# Editing a minibinder against an HxlR family regulator

The target is a DNA-binding HxlR family transcriptional regulator from Methanococcus maripaludis.

Target sequence: MILKVLSKKNMKEILELLYKHDELYFSQFLQKLGLNHNTISRVLNELIDLEMVSKREDDTGGHKLSKTYYKITEKGKKVIIFYELESVFEDLKPDQKIVYQIVSK

Starting binder sequence: DLRYKAKNYREMLMYLRETILSLIDKIKAGEKVAVQTVIIKLEDTGEELEVVIRVVYDEDSGKIYTYLSKNGGEPIQIRPQ

Every structure and outcome described here is a model's prediction, and none comes from an experiment.

Step 1. The binder receives Y9D in helix 1 and L42V in strand 2. Y9 rests against target F89, L92, K93 and P94 and hydrogen bonds to the backbone of E86 and F89, while L42 only grazes target L92. The variant shows far poorer predicted binding, so the starting design remains the parent sequence. No reliable complex emerges, plausibly because a short, charged aspartate cannot cover the surface that the tyrosine ring does.

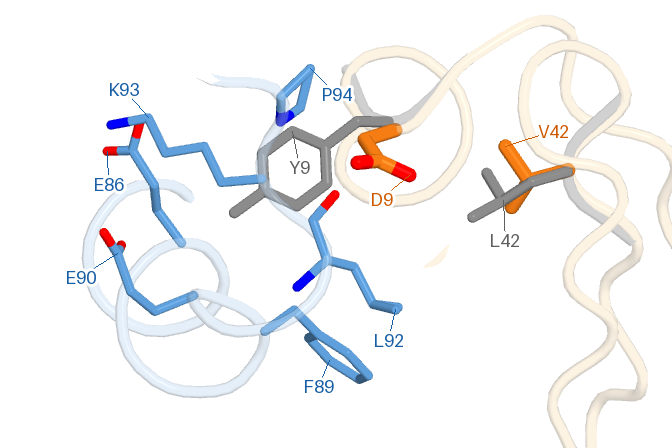
Y9D and L42V, with old side chains in gray, new ones in orange, and target residues including F89, L92 and P94 in blue. Throughout, dashed lines are the polar contacts of just the one model drawn; the discussion ignores those that don't recur across predictions.

Step 2. N8D changes a loop residue with no lasting target contact, and L16I changes a helix 1 leucine lying on target L85 and F89. Once both are introduced, the design is predicted to become a weaker binder, and they are dropped. I16 keeps the same partners, but binder Y9 loses its hydrogen bond to target E86, and binder L49 leaves target F89. Isoleucine branches close to the backbone, which may disturb the neighboring packing.

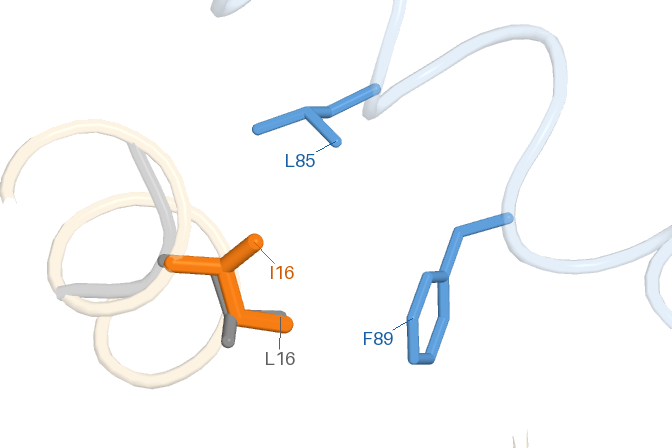
L16I beside target L85 and F89.

Step 3. L42P in strand 2 and E47L in strand 3 replace two residues that only brush target L92. Modelled binding deteriorates sharply after these edits, and neither is kept. The binder has no dependable placement. Such slight contacts hardly explain the loss, but proline lacks a backbone NH and may disrupt the strand.

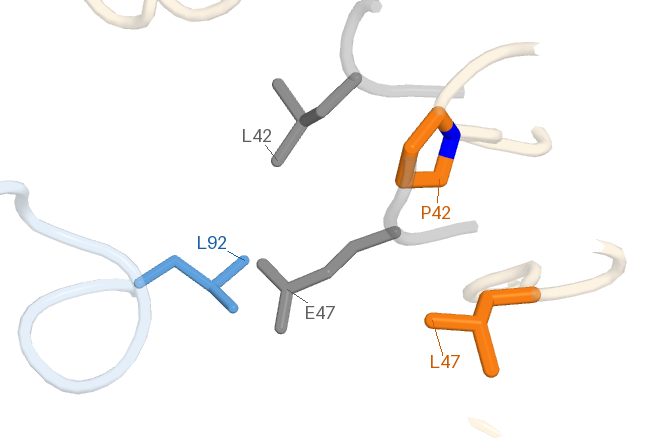
L42P and E47L near target L92.

Step 4. R17V in helix 1 is paired with Q81R at the binder's C terminus. R17 lies along target K78, I81 and F82 and hydrogen bonds to the K78 backbone, while binder Q81 skims target I81. The binder bearing both edits is expected to engage the target less tightly than the parent sequence, which stays. V17 retains the packing partners without the hydrogen bond, and R81 meets target Y19 and forms a salt bridge with E84. The binder also shifts, gaining some contacts while Y9 loses both hydrogen bonds and its contact with target L92, a cost that may outweigh the gains.

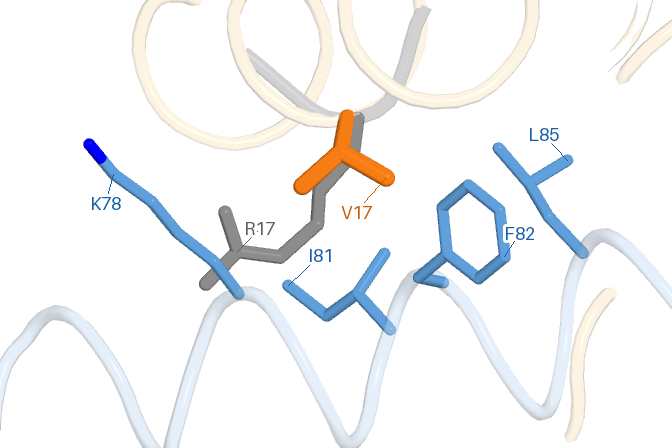
R17V with target K78, I81, F82 and L85.

Step 5. L13W and R17F put two aromatic rings on helix 1. L13 sits among target F82, L85, E86 and F89, one turn from where R17 meets target K78, I81 and F82. For this pair, predicted binding is much lower, and the edits are discarded. No convincing pose is found. Tryptophan may be too large for the space leucine fills, although the two effects cannot be separated.

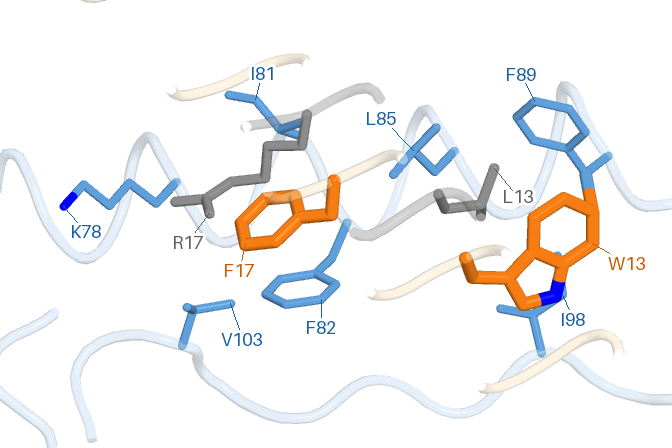
R17F and L13W with target residues including K78, F82, L85 and F89.

Step 6. L21F alters a helix 1 contact with target K78 and I81, and V51F alters a strand 3 contact with target F89. The variant shows much poorer computed binding and is set aside. Its position on the target is uncertain. Either ring could crowd a site that accommodates a smaller aliphatic side chain.

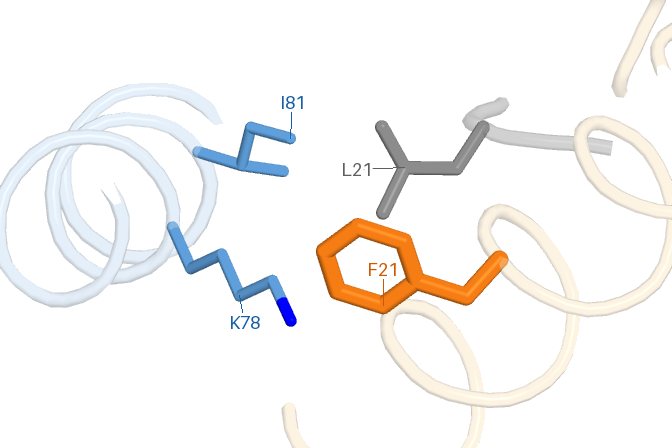
L21F beside target K78 and I81.

Step 7. Y9Q replaces the helix 1 ring that covers target F89, L92, K93 and P94, while L16Y adds a ring where leucine meets target L85 and F89. With these edits, the design becomes a far weaker binder in the prediction, and the parent sequence stands. There is no trustworthy pose to inspect. Glutamine probably gives up broad ring packing, and tyrosine at 16 may force bulk and a hydroxyl into a nonpolar patch.

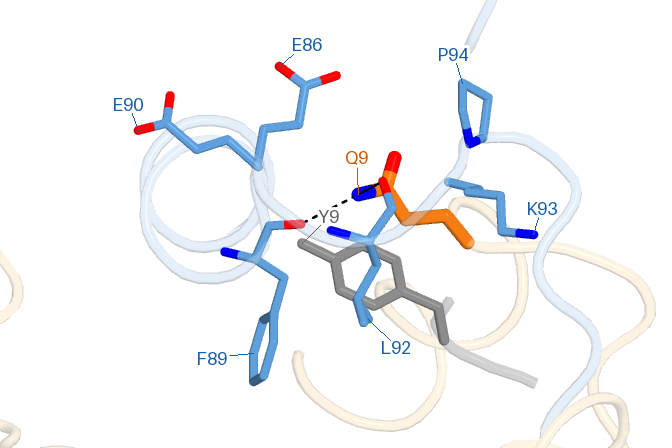
Y9Q with target residues including E86, F89, L92 and P94.

Step 8. L13V shortens the helix 1 side chain touching target F82, L85, E86 and F89, and D44A changes a loop residue with no regular partner on the target. Predicted binding deteriorates greatly, so both are left behind. The complex is poorly defined. Valine has less reach than leucine and suits helices less well; together with step 5, this suggests that position 13 needs a close fit.

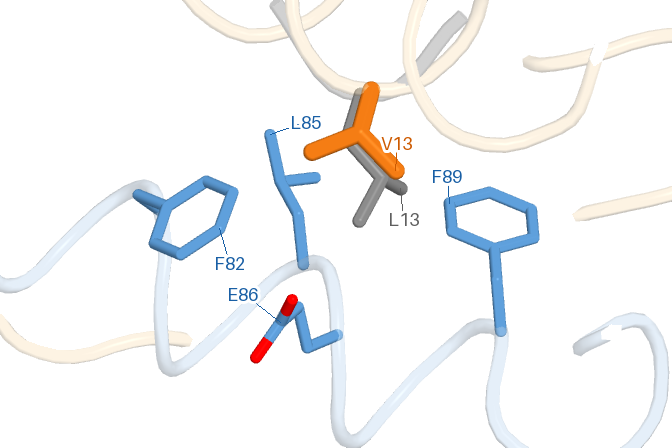
L13V among target F82, L85, E86 and F89.

Step 9. Y4F edits a strand 1 residue with no persistent target contact, and R79A edits the binder's C-terminal loop. R79 leans on target Y19 and E84, making both a salt bridge and a backbone hydrogen bond with E84. The binder bearing these edits is predicted to engage the target more tightly than the parent sequence, and takes its place. F4 still has no stable contact, and A79 only grazes target Y19 and E84. The contacts do not explain the gain, but the salt bridge appears dispensable.

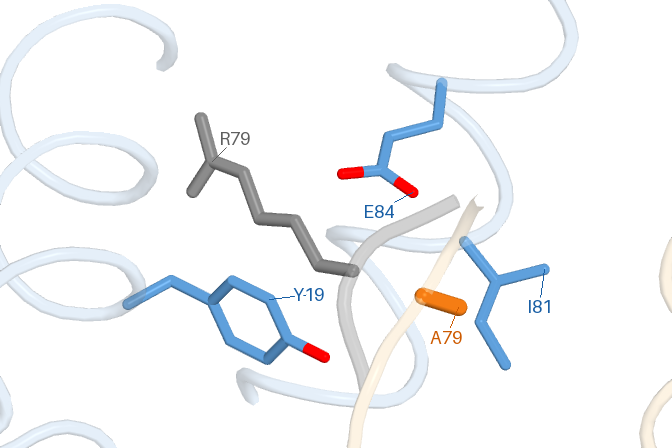
R79A with target Y19, I81 and E84.

Step 10. K70W in strand 4 comes with P80K in the C-terminal loop. K70 touches target F89, hydrogen bonds to the V88 backbone and forms a salt bridge with D91, while the backbone of binder P80 hydrogen bonds to target Y19. For these edits, computed binding is far lower, and neither carries forward. No firm pose results. Tryptophan cannot replace lysine's charge pairing, and losing proline may loosen the loop.

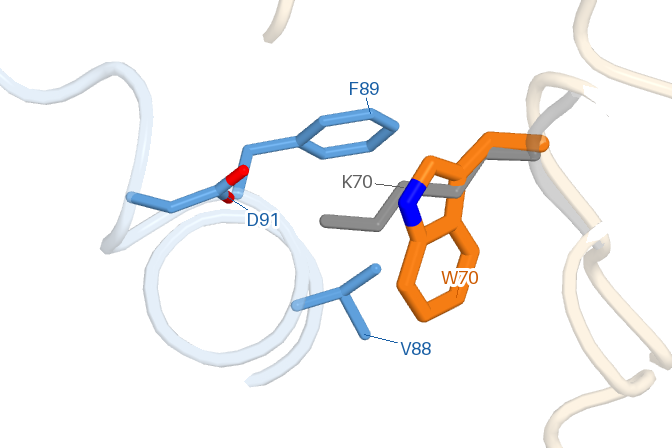
K70W beside target V88, F89 and D91.

Step 11. M12Q and L21F both fall in helix 1, where M12 contacts target F89 and L92, and L21 contacts target K78 and I81. The variant shows far poorer binding in the model and is not kept. The binder cannot be placed with confidence. A polar amide may suit these hydrophobic partners badly, though L21F, shared with step 6, is also a suspect.

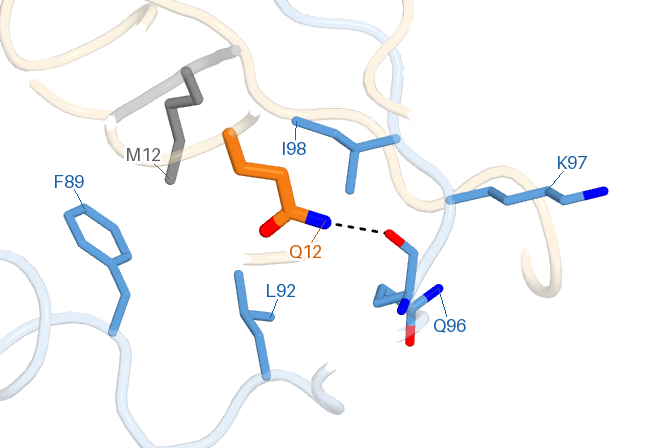
M12Q with target residues including F89, L92 and I98.

Step 12. R10F replaces a helix 1 arginine that hydrogen bonds to the backbone of target V99, and I78N replaces a loop isoleucine resting on target E84. Once they are introduced, the design is expected to bind much more weakly, so the parent sequence is unchanged. No reliable arrangement appears. The cause could be the lost hydrogen bond, the lost nonpolar packing in the loop, or both.

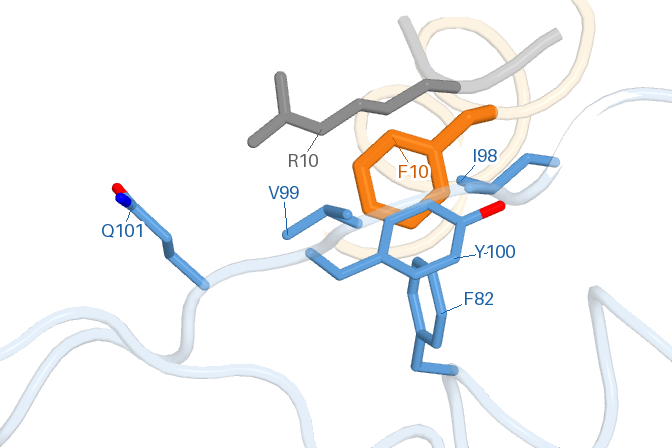
R10F with target residues including F82, V99 and Y100.

Step 13. R10F now comes with R17W, also in helix 1. In the parent sequence, R10 bonds to the backbone of target V99, while R17 bonds to that of target K78 and touches F82. Predicted binding improves, and both edits join the parent sequence. F10 settles against target L3, F82 and Y100. W17 spreads across target I2, K78, I81, F82 and L85 and keeps the backbone hydrogen bond.

Tryptophan probably suits this site because it combines a broad nonpolar face with an NH donor, which the valine and phenylalanine side chains tried earlier lack. Neither edit earns the credit alone, but since R10F is tolerated here, I78N becomes the likelier problem in step 12.

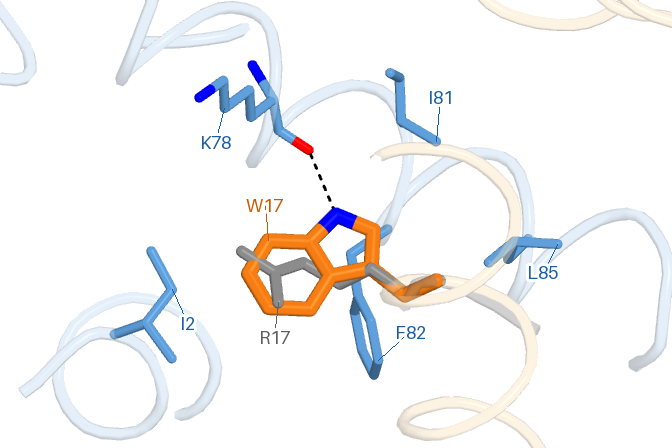
R17W with target I2, K78, I81, F82 and L85.

Step 14. L16I in helix 1 is combined with A79F in the C-terminal loop. L16 lies on target L85 and F89, and A79 now touches target I80, I81 and E84, with a backbone hydrogen bond to E84. This binder is modelled as engaging the target far less tightly than the parent sequence, and is dropped. Its pose is unresolved. Isoleucine may disturb the packing as proposed in step 2, and phenylalanine may not fit where the loop approaches the target.

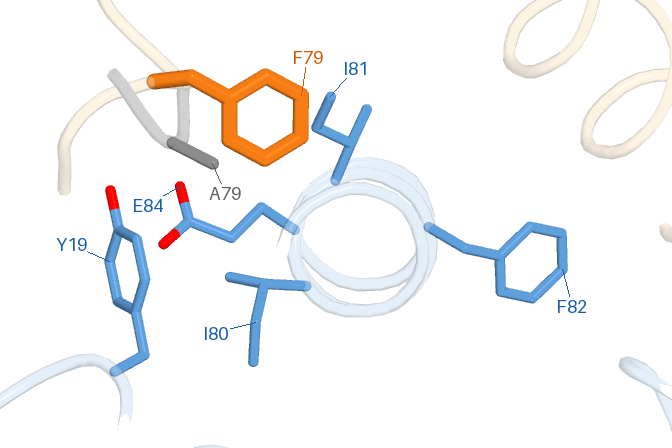
A79F with target residues including Y19, I80, I81 and E84.

Step 15. L42E puts a charge in strand 2, where leucine makes only glancing contact with target L92, and D44I removes one from a loop position with no consistent target contact. For this pair, predicted binding is higher, and the variant becomes the parent sequence. E42 lies against target I98 and Y100, and I44 also meets I98. Binder D1 gains target V103 and K105, and binder L2 pairs its backbone with target S104, although binder Y9, F10 and M12 each give up a contact. Together the edits may help the target's C-terminal segment lie along the binder's strands, with isoleucine offering a nonpolar partner for I98.

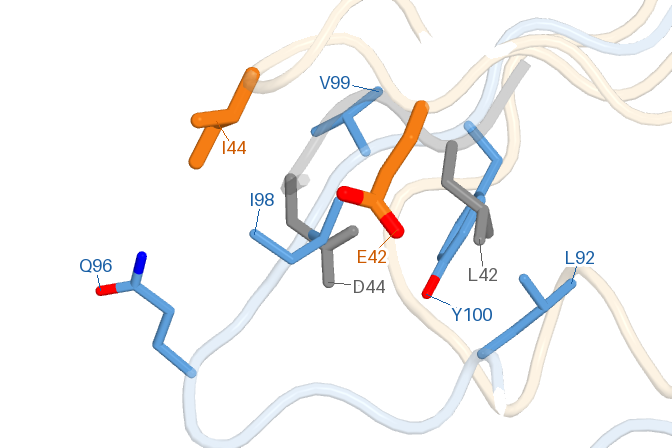
L42E and D44I with target residues including L92, I98 and Y100.

Step 16. Y9T in helix 1 accompanies T37S in strand 2. Y9 now contacts target F89, L92, K93, P94 and Y100 and hydrogen bonds to the F89 backbone, while T37 pairs backbone to backbone with target K105. The variant shows much poorer predicted binding and is discarded. T9 reaches only target L92, and S37 holds no lasting contact. Binder M12 regains target F89, but binder D1 loses target V103 and K105, and binder I40 loses target I102. Threonine seems too short to replace the ring, and serine's weaker preference for strands may fray the pairing.

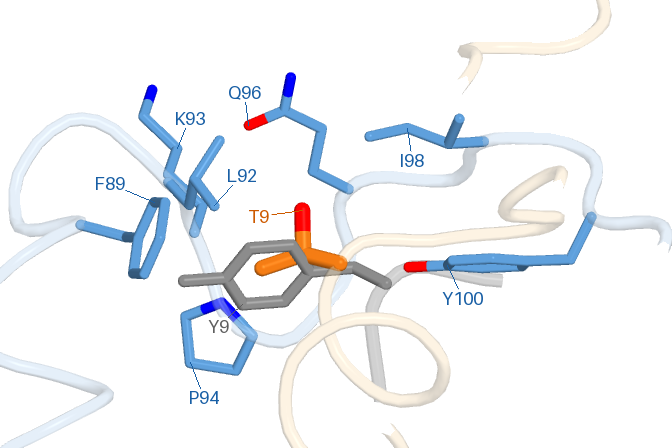
Y9T with target residues including F89, L92, P94 and Y100.

Step 17. Y9R exchanges the same helix 1 ring, with its contacts around target F89 and P94, for a flexible cation. Alongside it, A79F enlarges a loop residue that touches target Y19 and I80 and makes a backbone hydrogen bond to E84. Computed binding deteriorates severely, and the parent sequence is retained. No credible pose is obtained. Arginine has length but probably cannot reproduce tyrosine's packing, and F79 may crowd the loop, as suspected in step 14.

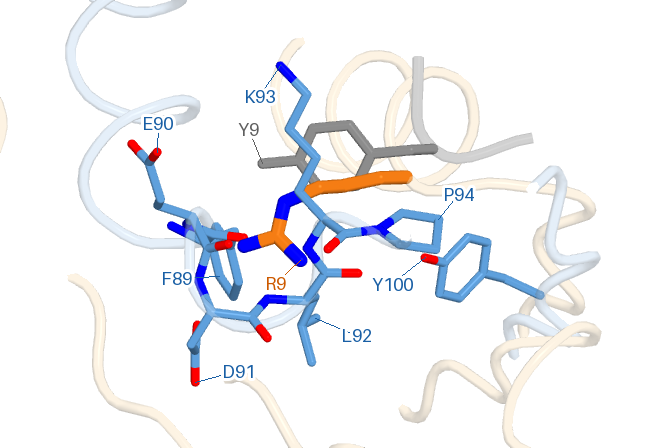
Y9R with target residues including F89, L92, K93 and Y100.

The best design is the parent sequence established in step 15. It carries Y4F, R10F, R17W, L42E, D44I and R79A, has a confidently modelled interface, and is predicted to bind far better than the starting design.

Final binder sequence: DLRFKAKNYFEMLMYLWETILSLIDKIKAGEKVAVQTVIIKEEITGEELEVVIRVVYDEDSGKIYTYLSKNGGEPIQIAPQ

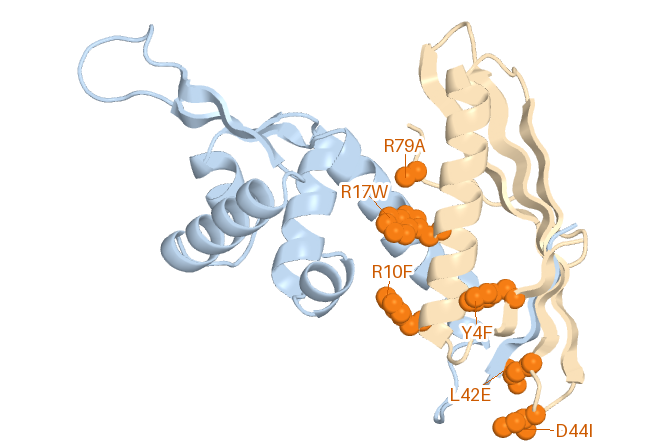
The whole final complex, with the target in pale blue, the binder in pale orange, and side chains that differ from the start as orange spheres.

Against this target, the predictions favor a largely hydrophobic face on binder helix 1, covering target I81, F82, L85, F89 and L92. Position 9 does best as tyrosine, which supplies both a ring and a hydrogen bond. Phenylalanine at 10 and tryptophan at 17 together extend the face toward target I2, L3 and L6. Methionine at 12 and leucines at 13, 16 and 21 provide the favored medium-sized nonpolar packing.

The predictions also favor backbone pairing with the target's C-terminal segment, V99 to K105. Binder L2, F4 and A6 run along one side, and T37, I39, K41 and E43 along the other, with E42 and I44 against target I98. Elsewhere on the binder, the preferred residues are lysine at 70 for its salt bridge with target D91, nonpolar isoleucine at 78 and small alanine at 79.

The changes the predictions disfavor are replacing Y9 or K70, resizing or rebranching the helix leucines, adding a ring at 51 or 79, placing polar side chains at 12 or 78, and putting proline in strand 2. Because every step changes two residues at once, each of these single-position preferences remains an inference.